Engineer: The target is a bacterial rhodanese-related sulfurtransferase.

Target sequence: MNIQKLSEWYLKQCDGDWEHSFGVKIDTLDNPGWSVSIDLKETDLESLIFETIDIERDAANWVFCKVEECRFQGACGPQNIDELLAIFIAWSDSC

Starting nanobody sequence: QLQLVETGGGLVKPGGSLRLSCVVSGFTLNPLEMAWVRQAPGKELEWVSSILSISGFTYYEDSVKGRFTISTDNAKNTLYLQMSSLKPEDTAVYYCARRASTGIGMDYWGQGTQVTVSS

Backbone model:
Amino acid sequence: MNIQKLSEWYLKQCDGDWEHSFGVKIDTLDNPGWSVSIDLKETDLESLIFETIDIERDAANWVFCKVEECRFQGACGPQNIDELLAIFIAWSDSC
Amino acid sequence: QLQLVETGGGLVKPGGSLRLSCVVSGFTLNPLEMAWVRQAPGKELEWVSSILSISGFTYYEDSVKGRFTISTDNAKNTLYLQMSSLKPEDTAVYYCARRASTGIGMDYWGQGTQVTVSS
């Protein structure tokens, strides 16, 4: 499950300092759906290019991801959270 | 020059199987969404299946779930549609398409391959 992989990535950033200023936020949206915000500052991903993904398959099946202001910002439909996390993990593994 | 070339169509009896291939050149499949779209005689285009290459996630139109399987081989830059338990209602021209990276819809299409399911 990609939530376990996200947890492993998060742990790698935790050096006694980073986790006091930065982190990961996962929340629900009233679309309905999910939002995910991941701080990238002071990580290996800070300068890595991400091409925006903006895909709507239908009203309940969609994914949107961008990197802006040193933050991975994603949103998705109610059933797409694992896919959204997989996009982040695959991108993070490309470096 | 972006190209999408479909192959693998043909005539098959009900209950049979076919595997469609779409060889892509001029771009790589990752991180793009690729799709199969079909058009039956006298009907509008109908989305069939999609795969988002970066995530590996697949999606299917309800009438093909459990019968069709979309996949990619990134080393060969090739998209596949494995079709099984074919029905006369599956008769159509099948198109390989690339979803636009920003926005809704498809920005590049292949020429199509004919699939005919008939006894």

Analyst: All structures and binding effects discussed here are predictions, not measurements.

Engineer: With the starting nanobody as the template, what do S53T and F57Y in CDR2 do?

Analyst: Computed binding goes down. In the template, binder F57 rests against target D82 and E83, while binder S53 has no stable partner. The variant cannot be placed reliably on the target, so the cause is unclear.

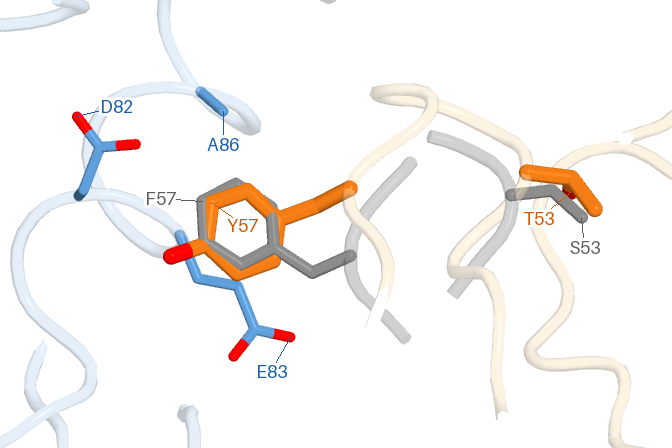
Binder S53T and F57Y near target D82, E83 and A86, with old side chains gray, new ones orange and target residues blue. In every panel, a dashed line is a polar contact in that particular model; the text follows the consensus of the predictions, so the two can differ.

Engineer: What about F57R with Y59H, also in CDR2?

Analyst: They are expected to reduce affinity. Binder Y59 hydrogen-bonds to target R57, N80 and E83. A shorter histidine may not span that network, though the variant's geometry is uncertain.

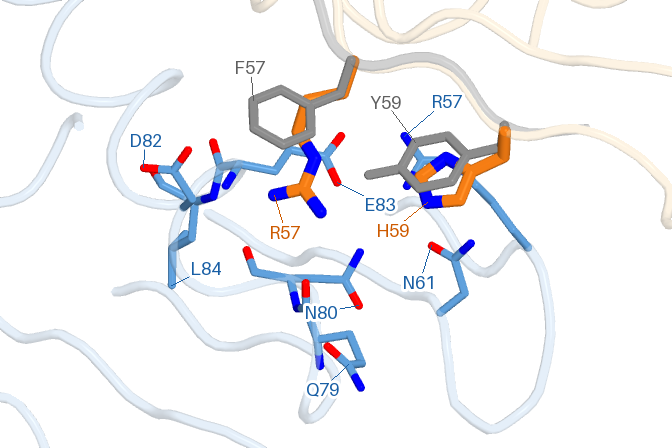
Binder F57R and Y59H, overlaid on the template's pose, near target R57, N80, D82 and E83.

Engineer: And S55A in CDR2 with I104F in CDR3?

Analyst: This variant is less likely to bind, by the model. Alanine lacks the hydroxyl of binder S55, which hydrogen-bonds to target E83, and phenylalanine adds bulk beside target E56. Either could matter, but no dependable arrangement emerges.

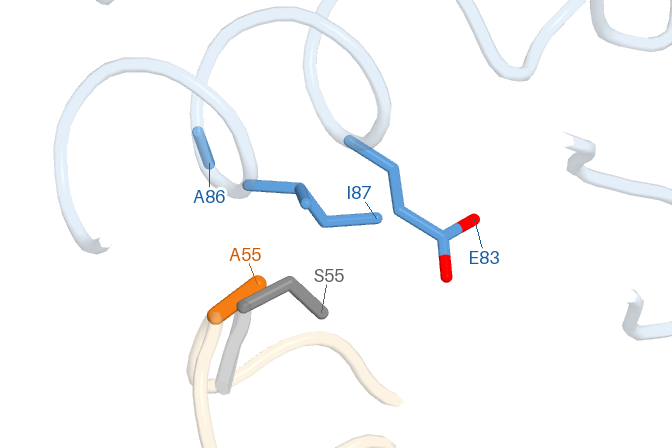
Binder S55A near target E83, A86 and I87.

Engineer: Suppose F57Y comes with S101Y and I104K in CDR3.

Analyst: Computed binding holds about level, so the template stays. Binder Y57 keeps the ring's contacts and adds a hydrogen bond to target D82, without evident net benefit. Binder Y101 only grazes the target, as serine does, and K104 lies against target E56 like isoleucine.

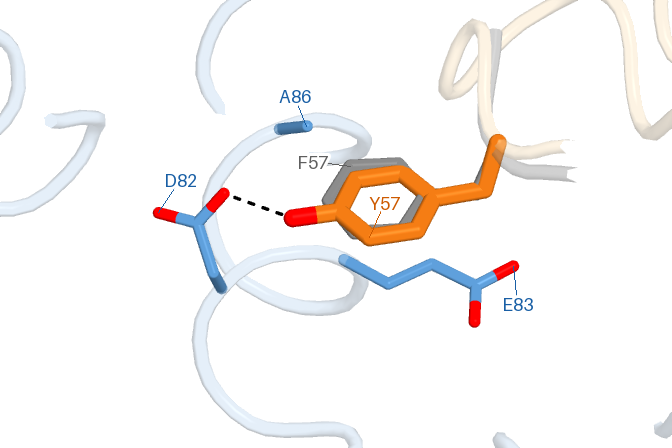
Binder F57Y near target D82, E83 and A86.

Engineer: How do two aromatics in CDR3, S101F and G103Y, fare?

Analyst: Predicted affinity falls. Both original residues are small and just brush the target around D54. Large rings might crowd the loop, but there is no trustworthy structure to check that against.

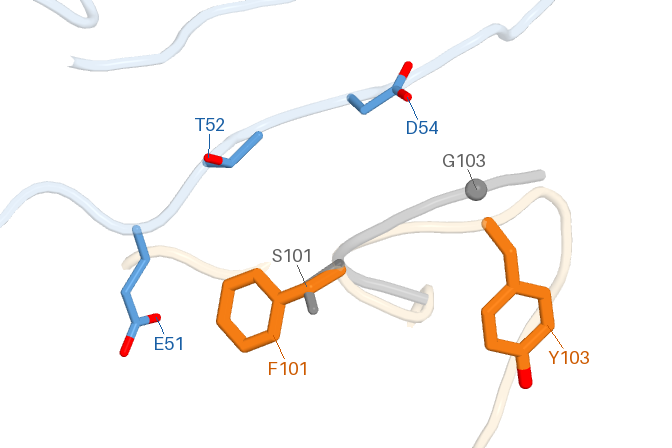
Binder S101F and G103Y near target E51, T52 and D54.

Engineer: What happens with L52Y and S55H in CDR2?

Analyst: Computed binding drops. Binder L52 makes a hydrophobic contact with target I55, and binder S55 bonds to target E83. Both replacements are bigger and may fit poorly, although their placement is unresolved.

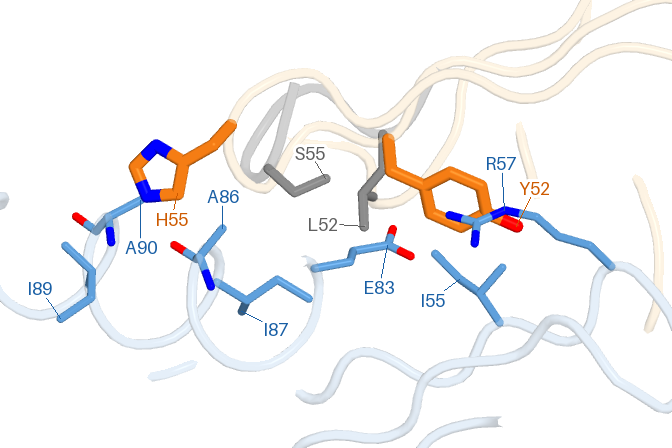
Binder L52Y and S55H, overlaid on the template's pose, near target I55, E83 and I87.

Engineer: And I54L with F57N in that loop?

Analyst: The model makes binding less likely. Leucine alters the branching where binder I54 meets target I87, and asparagine removes the ring lying on target D82 and E83. Poorer packing on this helix is plausible, but the modelled complex is too uncertain to tell.

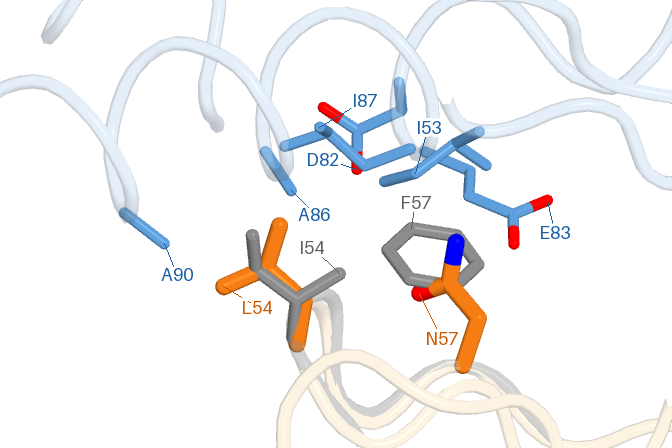
Binder I54L and F57N, overlaid on the template's pose, near target D82, E83 and I87.

Engineer: What does F57Y do alongside G103S?

Analyst: Expected affinity is essentially unchanged, and neither substitution is kept. Binder Y57 again hydrogen-bonds to target D82, while binder S103, like glycine, only skims target D54.

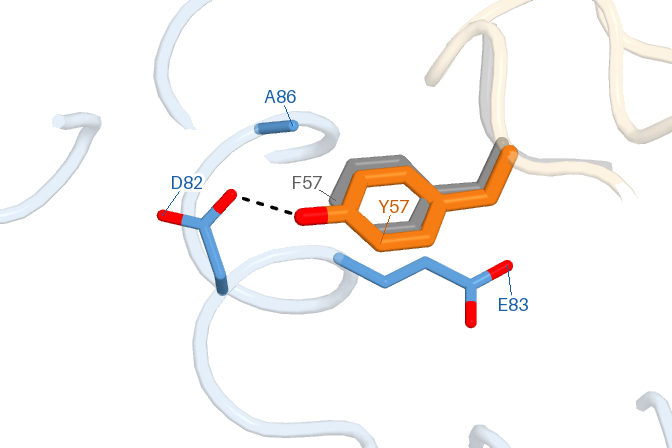
Binder F57Y beside target D82, E83 and A86.

Engineer: How about F57R with Y59W?

Analyst: Computed binding goes down, with no reliable placement. Arginine might seem suited to target D82 and E83, but it replaces a packed ring, and tryptophan lacks the hydroxyl of binder Y59. Their effects cannot be separated.

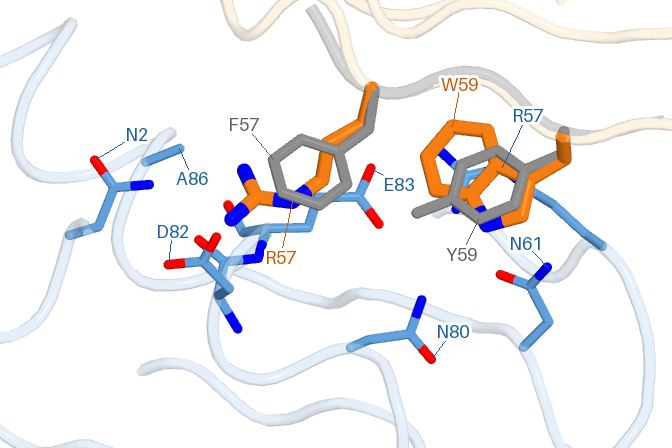
Binder F57R and Y59W, overlaid on the template's pose, near target R57, N80, D82 and E83.

Engineer: And F57Y with T102G in CDR3?

Analyst: This pair is expected to enhance affinity greatly, and the variant becomes the template. Binder T102 has no lasting contact, whereas G102 forms a backbone-to-backbone hydrogen bond with target D54, in a strand. Binder Y57 bonds to target D82. Elsewhere, binder P31 gains contact with target E51 and I53, and binder L52 leaves target I55.

Since F57Y brings no predicted gain in its earlier combinations, glycine's flexibility may be what lets CDR3 settle against the strand, though T102G is not seen alone.

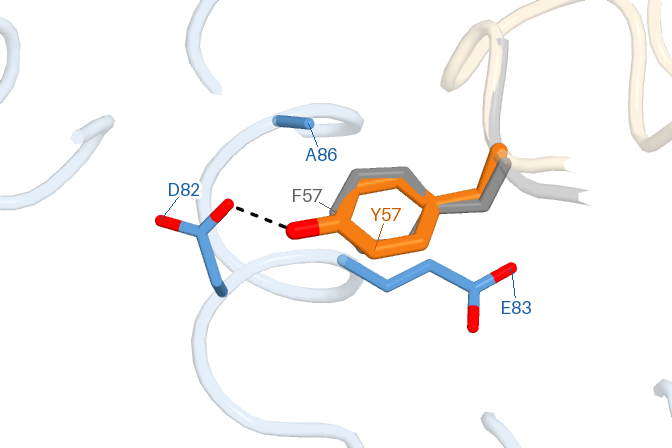
Binder F57Y with target D82, E83 and A86.

Engineer: From this template, what do E33D in CDR1, Y59W and S101H do?

Analyst: Computed binding falls sharply. Binder D33 keeps the salt bridge to target R57 but no longer packs against it. Binder W59 loses tyrosine's hydrogen bonds to target R57, N80 and E83, and binder S55 loses its bond to E83 too. Binder H101 remains peripheral. The broken polar network is a likely contributor.

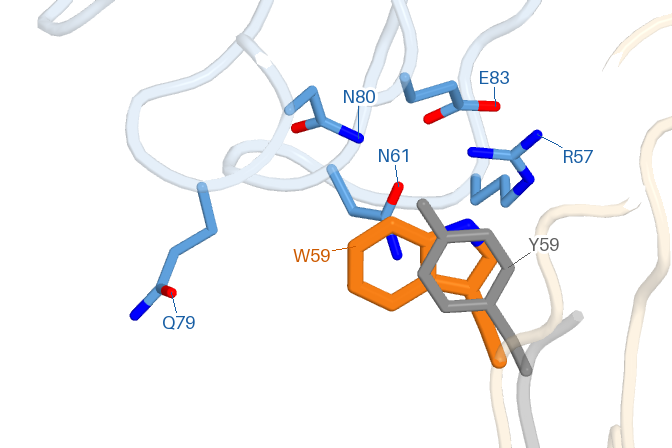
Binder Y59W near target R57, N61, N80 and E83.

Engineer: What about G103S with I104R?

Analyst: Binding is more likely, by the model, and both substitutions enter the template. Where isoleucine simply leans on target E56, binder R104 adds a salt bridge to it and reaches target D58. Binder S55 also gains packing against target E83, while binder S103 hardly engages. A positive charge suits this acidic strand, but the earlier lysine variant shows no gain, so arginine's reach or the changed template may matter.

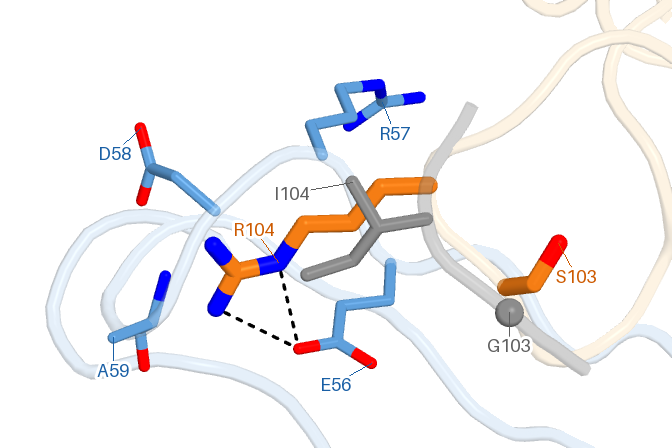
Binder G103S and I104R near target E56, R57 and D58.

Engineer: And A100P in CDR3 with R104I?

Analyst: They are expected to reduce affinity greatly. Binder I104 loses the salt bridge to target E56 and the contact with target D58. That supports a role for arginine, although binder P100, which like alanine scarcely meets target D54, could also constrain the loop.

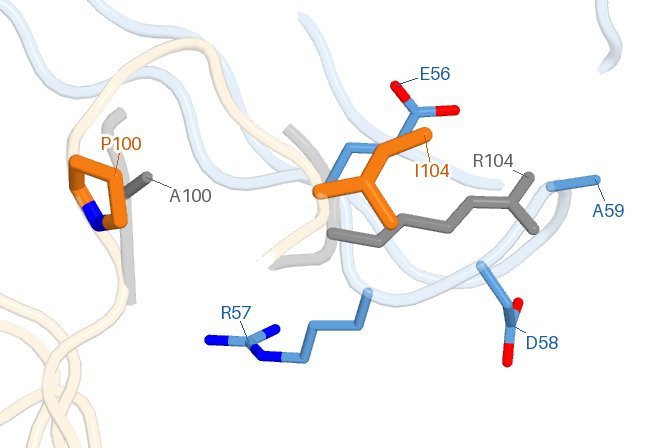
Binder A100P and R104I, with target E56, R57 and D58.

Engineer: What follows from P31N and L32Y in CDR1, together with S103G?

Analyst: Computed binding goes up, making this the template. Binder N31 retains proline's packing on target E51 and I53 and adds a hydrogen bond to the E51 backbone. Binder Y32 lies against and hydrogen-bonds to that glutamate, where leucine has no regular contact. Binder position 103 stays marginal. The new bonds plausibly outweigh two lost contacts, binder I54 with target I53 and binder Y59 with target N61.

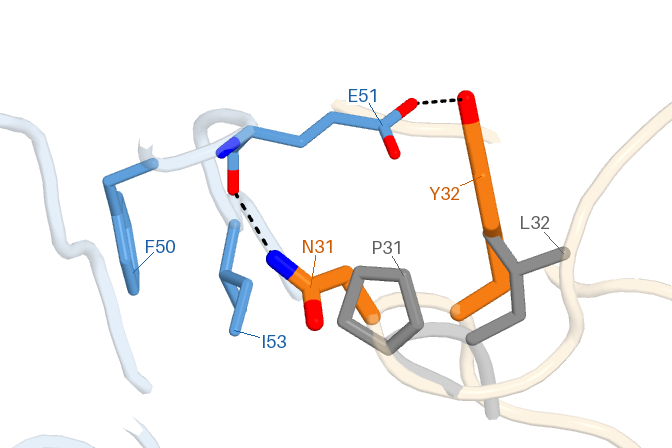
Binder P31N and L32Y near target F50, E51 and I53.

Engineer: How do Y32H and E33H compare?

Analyst: The variant is far less likely to bind, by the model. Binder H32 keeps a hydrogen bond to target E51 but loses the packing. Binder H33 still touches target I55 and R57 but forms no salt bridge, as expected without a negative charge. Binder R99 also loses contact with target R57. These losses may all contribute.

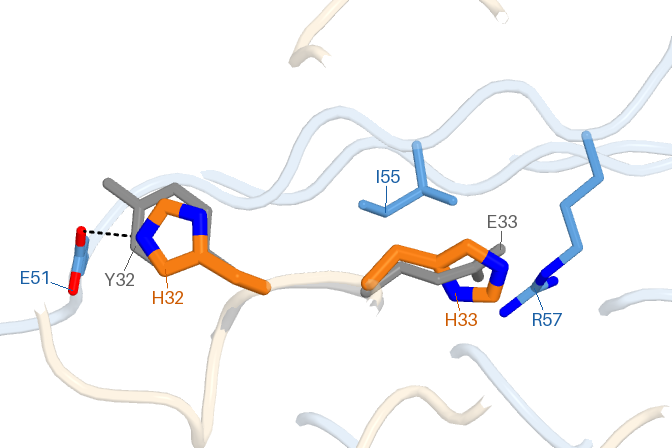
Binder Y32H and E33H near target E51, I55 and R57.

Engineer: And I54V in CDR2 with R99E in CDR3?

Analyst: Predicted affinity drops steeply. The shorter binder V54 barely reaches target I87, and binder E99 loses arginine's contact with target R57, forming no salt bridge despite the opposite charges. Binder N31 also disengages from target E51, and binder R104 loses packing on target E56, suggesting a wider disturbance.

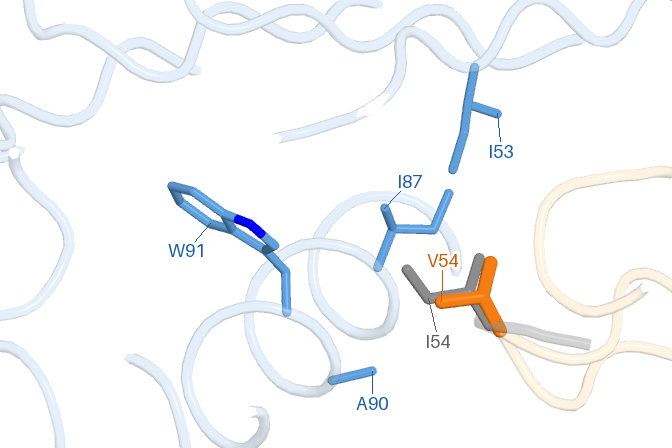
Binder I54V near target I53, I87, A90 and W91.

Engineer: Which design comes out best overall?

Analyst: The one carrying P31N, L32Y, F57Y, T102G and I104R, whose computed binding is far above the start's, with a confidently predicted interface.

Its sequence: QLQLVETGGGLVKPGGSLRLSCVVSGFTLNNYEMAWVRQAPGKELEWVSSILSISGYTYYEDSVKGRFTISTDNAKNTLYLQMSSLKPEDTAVYYCARRASGGRGMDYWGQGTQVTVSS

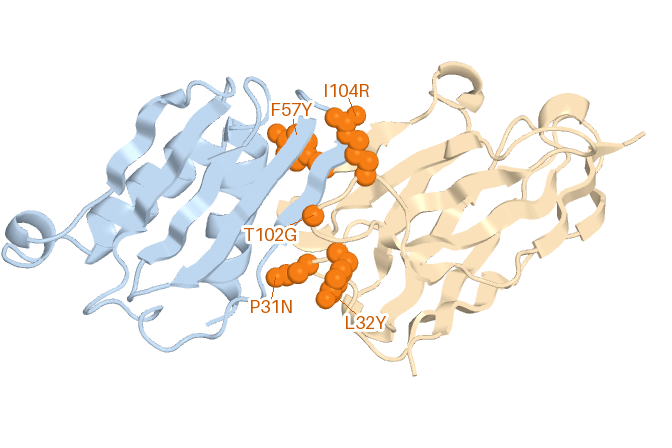
The whole final complex, with the target pale blue, the binder pale orange and side chains differing from the start as orange spheres.

Engineer: What does this target want from a binder?

Analyst: The predictions favor polar partners for its largely acidic surface, plus hydrophobic packing, though grouped substitutions leave individual contributions inferred. In CDR1, they favor N31 and Y32 hydrogen-bonding to target E51, and a glutamate at 33 pairing with target R57.

In CDR2, they favor aliphatic L52 and I54 over target I55 and I87, the hydroxyls of binder S55 and Y59 toward target E83, and an aromatic ring at binder 57 beside target D82. In CDR3, they favor R99 against target R57, glycine at 102 for backbone pairing with target D54, and arginine at 104 for target E56.

They disfavor combinations that replace binder Y59, remove the ring at 57, enlarge 52 and 55, shorten 54, put rings at both 101 and 103, or give up the charges at 33, 99 or 104.